The target is a bacterial CopY family transcriptional regulator: MADSLANRLSRRERQIMDVLYQLGEATAAEVQERLPEPPSYSAVRAMLRILEDKGHIRHHEDGPRYVFAPVVARDTAQRSAVKHLLRTFFDGSVEDAMAALLDGAERKLSRDEIDRMSQLIEQRKREGR

The starting binder is a nanobody: QVQLQESGGGLVQPGGSLRLSCTASESISSLDFMGWYRQISGKERELVARIILGDGDTDYSDSVKGRFTITRDNTKNTVYLQMNSLKRGDTAVYYCNAYRWPDSSDIEIWGQGTQVTVSS

Predicted complex (target, then binder):
Amino acid sequence: MADSLANRLSRRERQIMDVLYQLGEATAAEVQERLPEPPSYSAVRAMLRILEDKGHIRHHEDGPRYVFAPVVARDTAQRSAVKHLLRTFFDGSVEDAMAALLDGAERKLSRDEIDRMSQLIEQRKREGR
Amino acid sequence: QVQLQESGGGLVQPGGSLRLSCTASESISSLDFMGWYRQISGKERELVARIILGDGDTDYSDSVKGRFTITRDNTKNTVYLQMNSLKRGDTAVYYCNAYRWPDSSDIEIWGQGTQVTVSS
């Protein structure tokens, strides 16, 4: 059906991609340090190579080291993840998803946060979205 | 330099099974991963299966998932590809591949290939 980055990755591959998105770019050692129950350095290097072969990351050299970064920009990955969430759990309903997020919040939103959200909604109304 | 020797190819009927072996001339514990590629006549070489030698995780192409299994025996410096439920479309030359992907000096090693033919 629809393809998404999340649907094509193994658990470990997803964890590595999450680390790379958090850091922006990283060496294999930096990825290893951030992984839960870290695999061996050799295993991390192998998985980074596999992700690169699959087209999910690229590297550049910084002296003798490879530094890896995601090919898909963070905001594009965010949009894809939100689309998948809406499709999978909310039947495409933005309203239902927003209600679930608000109901699940552990803390009350500040007045500033509510105002910014309201401004986003007003902007969408003006643009006819 | 590490050398790879494949064996186990041959002729088999559809639905049959074969097991390929790839033996390295040195310890495979020094490698990052090993795997199998295949070249179907008239096409480019394509990935079949890989195993990460540090922890044993595996990766398969979609066309072989559920039918092929890659395993290793570190004491024999050998990686195996068990091929079950073979189809005519699996006919190809199968190449063993090994990779050490260090920082700046990749080492990629290929075997000579072994023919697998699925025909009735």

The site centres on a helical stretch of the target, from Tyr41 to Lys54, that mixes small, hydrophobic and charged side chains. Nearby are an N-terminal helix and strands carrying Tyr66 and Phe68. Both chains are numbered sequentially, with no antibody numbering scheme. Every structure and binding change here comes from a prediction model, and none from the lab.

Q: The starting design has no reliably modelled pose. What do L31F and F33L in CDR1, with D55A in CDR2, do to it?

A: The predicted effect is negative. Neither version settles on the target, so contacts cannot explain the result. The start remains the running best.

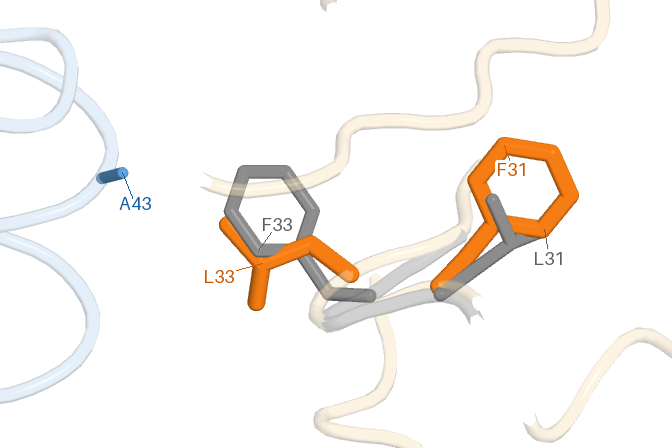
F33L and L31F near target Ala43, with old side chains gray, new ones orange and target residues blue. In every panel, a dashed line is a polar contact in that particular model; the text follows the consensus of the predictions, so the two can differ.

Q: What about R50Y in CDR2 and Y99M in CDR3?

A: This variant is expected to be a weaker binder. It gives up a positive charge and moves an aromatic ring between loops, but there is still no dependable pose to interpret. Neither substitution is kept.

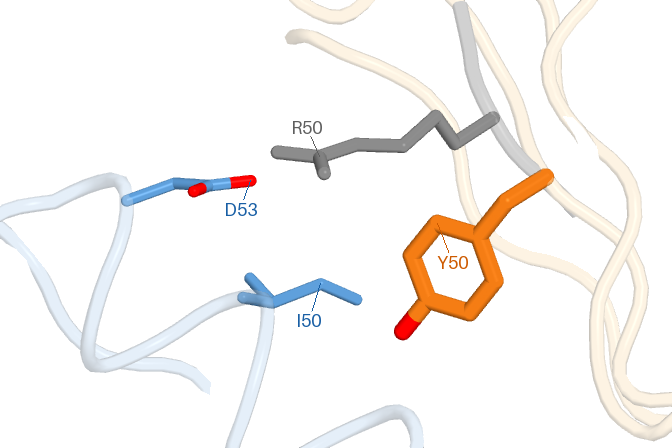
R50Y with target Ile50 and Asp53.

Q: How does F33L fare alongside Y99N and E108D in CDR3?

A: The trio is expected to enhance affinity greatly and becomes the running best. A defined pose appears, with binder Leu33 resting on target Ala46, Arg49 and Ile50. Binder Asn99 lies against that same arginine, and Asp108 forms a salt bridge to it. All three side chains are smaller, which may let the helix approach, although their contributions cannot be separated.

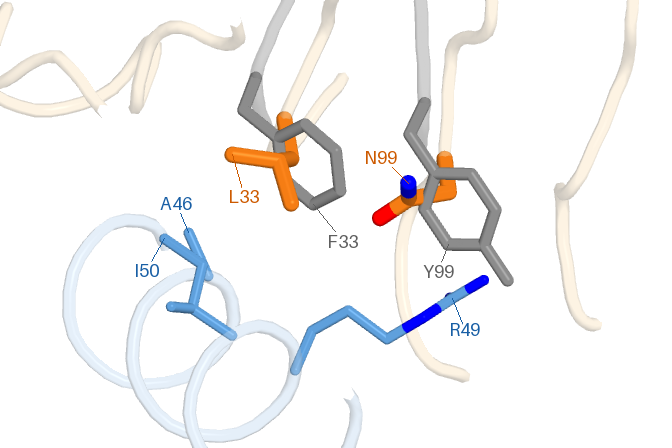
F33L and Y99N with target Ala46, Arg49 and Ile50.

Q: What follows from I52L in CDR2, with P102L and S104A in CDR3?

A: The design is less likely to bind, by the model, and is dropped. Leucine at 52 keeps target Ala46 and Ile50 but misses Ala43, perhaps because it branches differently. Position 102 moves from target Tyr66 to Arg45, while 104 still only grazes target Pro64. Binder Asp103 gains contact with target Arg65, but binder Asp32 leaves target Ala46.

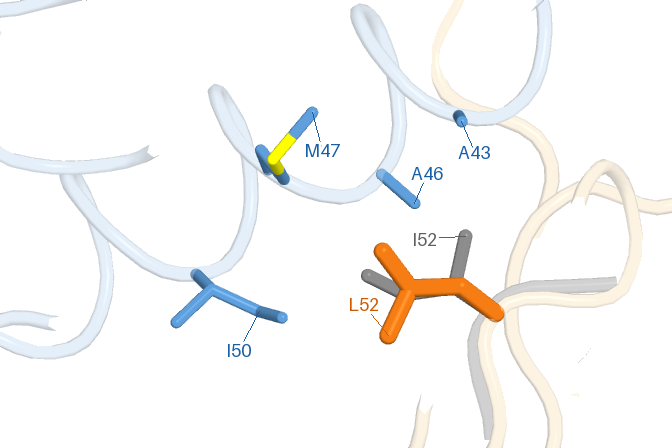
I52L with target Ala43, Ala46, Met47 and Ile50.

Q: What happens when L31F is paired with G54A in CDR2?

A: The pair is superior by the score and is carried forward. Binder Gly54 only skimmed target Ser40, Ser42 and Ala43, whereas alanine's methyl group sits against Ala43. Position 31 loses a backbone hydrogen bond to target Ser42, and binder Asn99 gains a hydrogen bond to target Arg49. The new packing and bond plausibly outweigh the loss.

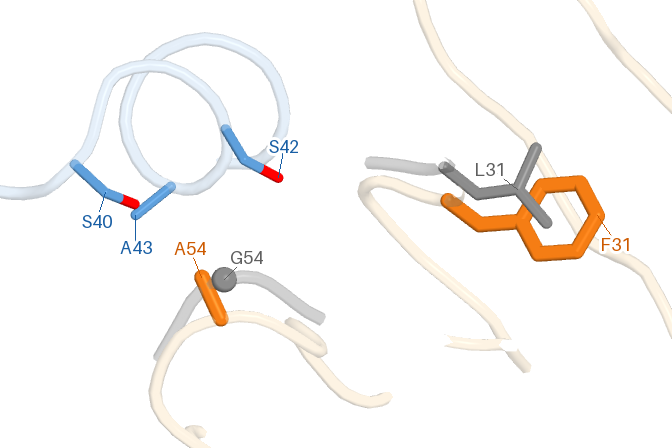
G54A and L31F with target Ser40, Ser42 and Ala43.

Q: This round combines A54G with W101Y and S104D in CDR3. What is the result?

A: The predicted effect is negative, so the running best stands. Binder Trp101 spreads across target Leu48, Arg49, Glu52, His59, Tyr66 and Phe68. Tyrosine keeps much of this, adds Arg45 and hydrogen-bonds to Glu52, but loses His59. Glycine gives up the snug contact with target Ala43, and binder Asp104 holds no steady contact. Reduced nonpolar coverage is a possible cause.

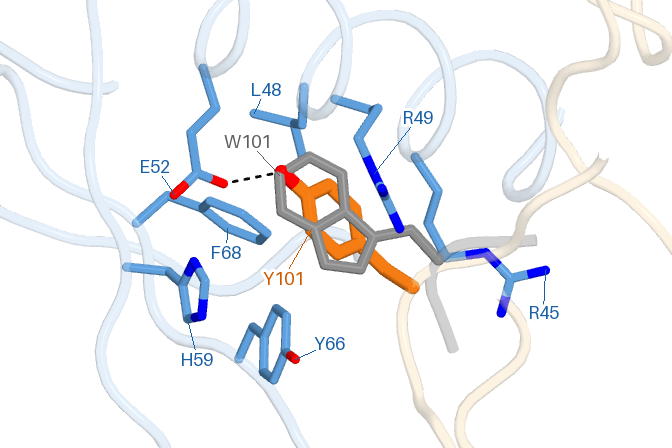
W101Y with target Arg45, Leu48, Arg49, Glu52, His59, Tyr66 and Phe68.

Q: How do L33Y, D59W and W101Q, one in each CDR, compare?

A: They are expected to reduce affinity sharply and are discarded. The pose is no longer reliable. Tyrosine may crowd the spot that binder Leu33 fills on the helix, and glutamine lacks the broad ring of binder Trp101. Position 59, which only brushed target Ile50 and Lys54, also becomes much bulkier. Any of these could be responsible.

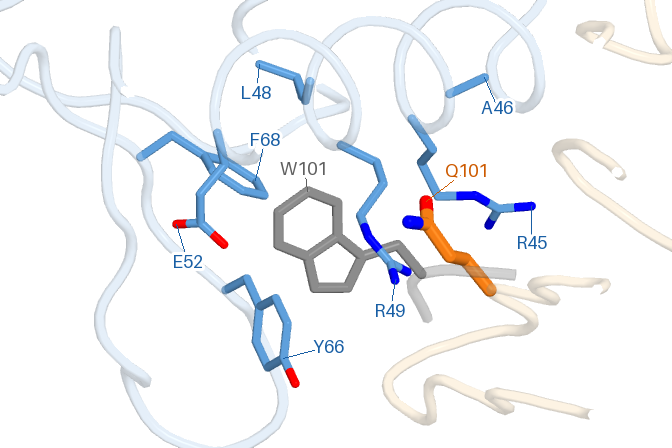
W101Q overlaid near target Leu48, Arg49, Glu52, Tyr66 and Phe68.

Q: What do R50P and A54L in CDR2 do together with S104T?

A: The variant is far inferior by the score, has no trustworthy pose and is set aside. Binder Arg50 lies against target Ile50 and forms a salt bridge with target Asp53. Proline cannot make that bridge and may distort the backbone. Leucine could also be too large beside target Ala43, while position 104 had little contact to lose.

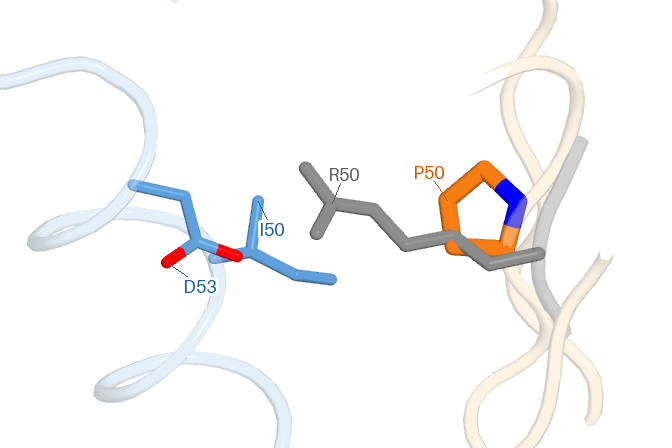
R50P overlaid near target Ile50 and Asp53.

Q: And R50I with D59S, both in CDR2?

A: The design is much less likely to bind, by the model, and is not kept. Again the pose becomes uncertain. Isoleucine offers a hydrophobic surface but no charge for target Asp53, and serine removes a negative charge near target Lys54. Losing these complementary charges is a reasonable explanation.

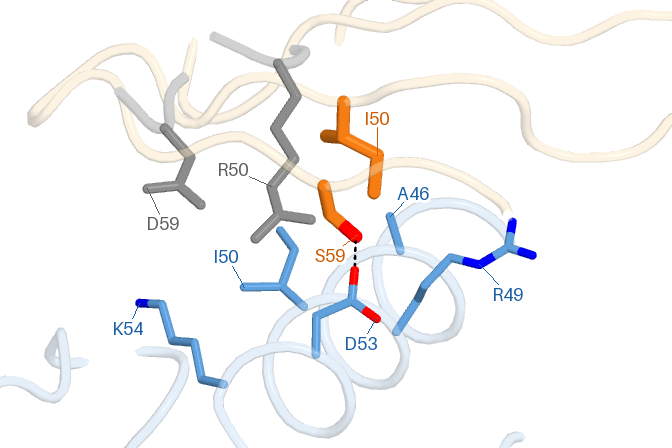
R50I and D59S near target Ile50, Asp53 and Lys54.

Q: What comes of I52V and A54S in the same loop?

A: This pair is expected to reduce affinity, leaving the running best unchanged. The shorter valine keeps target Ala43 and Ala46 but no longer reaches target Ile50. Serine exchanges packing on Ala43 for hydrogen bonds to its backbone and to target Ser40. Those bonds apparently do not repay the lost hydrophobic contact.

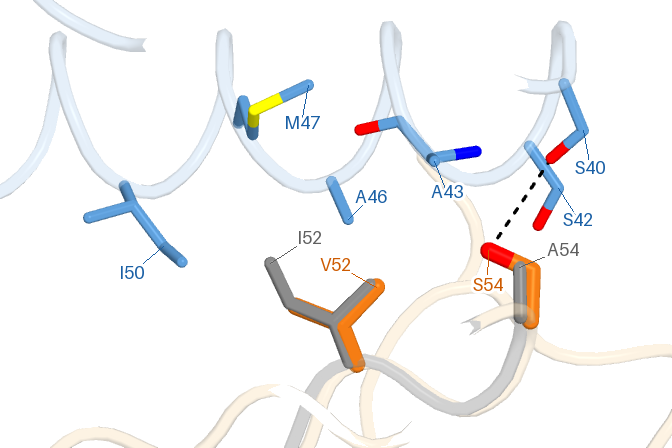
I52V and A54S with target Ser40, Ala43, Ala46 and Ile50.

Q: How does the binder respond to D32N in CDR1, with R100K and W101H in CDR3?

A: It is expected to be a far weaker binder, with no settled pose, and all three are dropped. Binder Asp32 hydrogen-bonds to target Ser42, contacts target Ala46 and forms a salt bridge with target Arg45, which neutral asparagine cannot do. Histidine offers a smaller ring than tryptophan, and lysine keeps a like charge at position 100, beside that arginine. The lost bridge and smaller ring are the likelier causes.

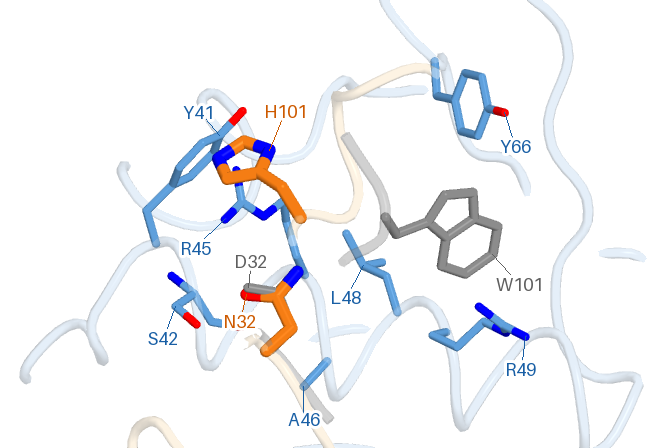
W101H and D32N overlaid near target Ser42, Arg45, Leu48, Arg49 and Tyr66.

Q: What is the effect of D55A with S104G and S105R in CDR3?

A: The set is expected to enhance affinity and becomes the running best. Binder Asp55 only brushed target Ala43, while Ala55 makes a backbone hydrogen bond to target Arg8. Binder Gly104 still skims target Pro64, and position 105 has no steady contact before or after. The new bond may help, though no substitution is isolated. D55A, L31F and F33L fared poorly together in the first round, so context evidently matters.

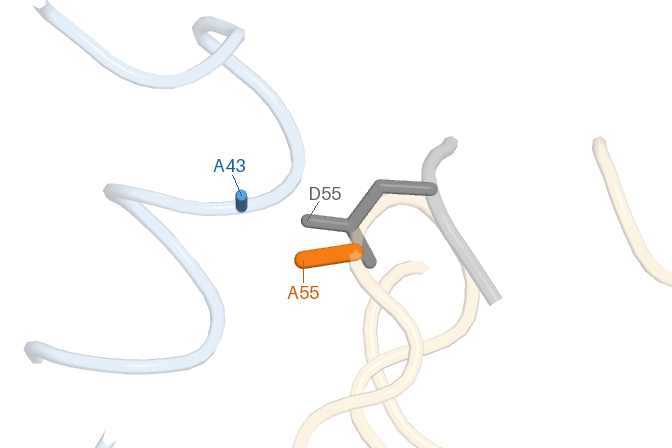
D55A with target Ala43.

Q: What about R50H, with P102S and D106S in CDR3?

A: The variant is inferior by the score and is rejected. Histidine still touches target Ile50 but loses the salt bridge to target Asp53. Binder Ser102 leaves target Tyr66, which binder Ser106 now contacts. The pose shifts, bringing binder Tyr37 into a hydrogen bond with Asp53 and moving binder Trp101 from target Leu48 toward Arg45. The new contacts seem not to replace the old.

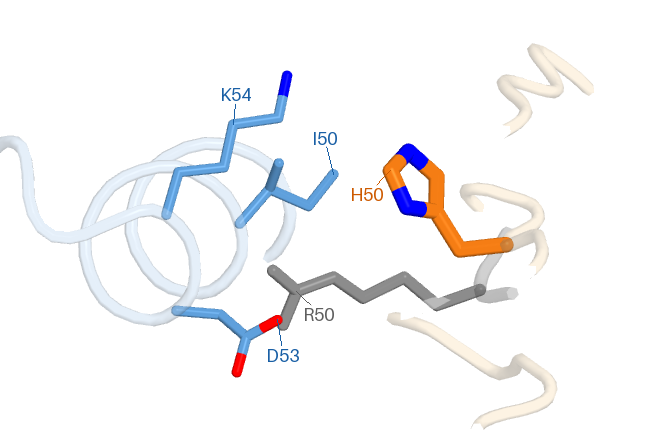
R50H with target Ile50, Asp53 and Lys54.

Q: How do L53I in CDR2 and R100V and I107E in CDR3 fare?

A: The predicted effect is negative, and none is kept. Valine removes a positive charge beside target Arg45, but also loses the packing that binder Arg100 made there. Binder Asp103 loses its salt bridge to Arg45 too, which may outweigh any relief from repulsion. Positions 53 and 107 have no steady target contact in either version.

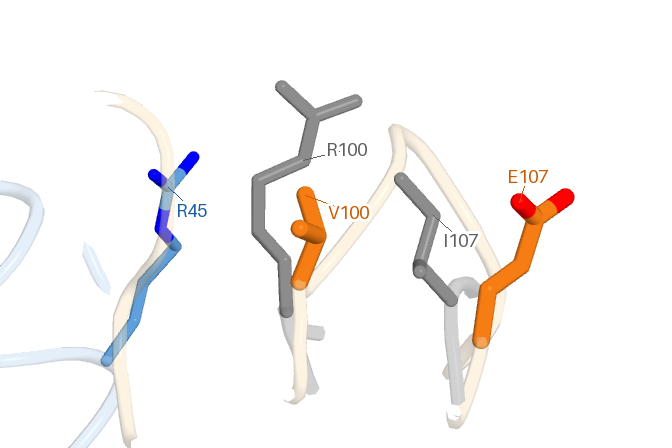
R100V and I107E with target Arg45.

Q: What if R100V and I107E are combined with P102K instead?

A: Predicted affinity is about unchanged, so the running best stays. None of the three new side chains holds the target, and contacts from 100 to target Arg45 and 102 to target Tyr66 disappear. Binder Trp101 trades target Leu48 and Arg49 for Arg45, and binder Asp32 loses packing on target Ser42. Binder Asp106 gains a salt bridge to Arg49 and a backbone hydrogen bond to Tyr66, which may balance these losses.

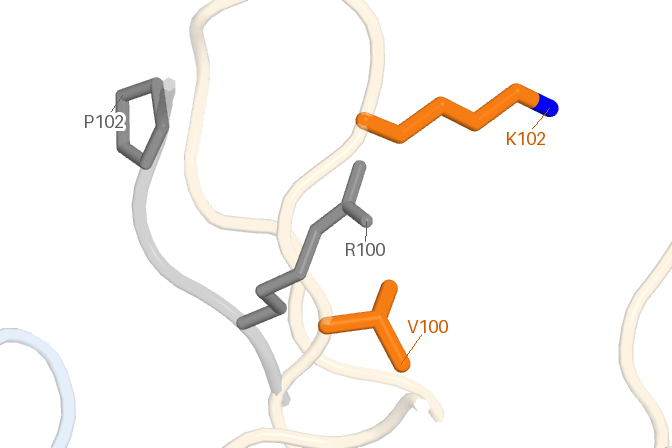
P102K and R100V, with no target residue close enough to be drawn.

The best design overall comes from round 12 and carries L31F, F33L, G54A, D55A, Y99N, S104G, S105R and E108D. It has a confidently modelled interface and is expected to be a far stronger binder than the start: QVQLQESGGGLVQPGGSLRLSCTASESISSFDLMGWYRQISGKERELVARIILAAGDTDYSDSVKGRFTITRDNTKNTVYLQMNSLKRGDTAVYYCNANRWPDGRDIDIWGQGTQVTVSS

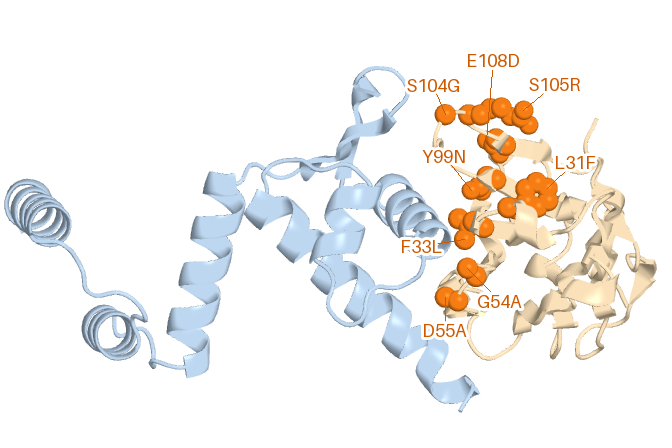
The whole final complex, with the target pale blue, the binder pale orange and side chains that differ from the start as orange spheres.

The predictions favor compact hydrophobic side chains against target Ala43, Ala46, Met47 and Ile50, supplied by binder Leu33 and Ile52, with a small alanine at 54. They also favor a broad aromatic ring, binder Trp101, across target Leu48, Arg49, Glu52, Tyr66 and Phe68.

Around this core, the favored design matches the target's charges. Binder Asp32 and Asp103 meet target Arg45, and binder Asp108 meets target Arg49, with the small, polar Asn99 alongside. Binder Asp57 and Asp59 pair with target Arg8 and Lys54, and binder Arg50 with target Asp53.

The predictions argue against replacing binder Arg50, shrinking Trp101, reshaping Ile52, neutralizing Asp32 or adding bulk at 33 and 54. Because every round combines substitutions, these preferences remain inferences, best supported at positions 50, 52 and 101, where several replacements all appear in designs predicted to bind more weakly.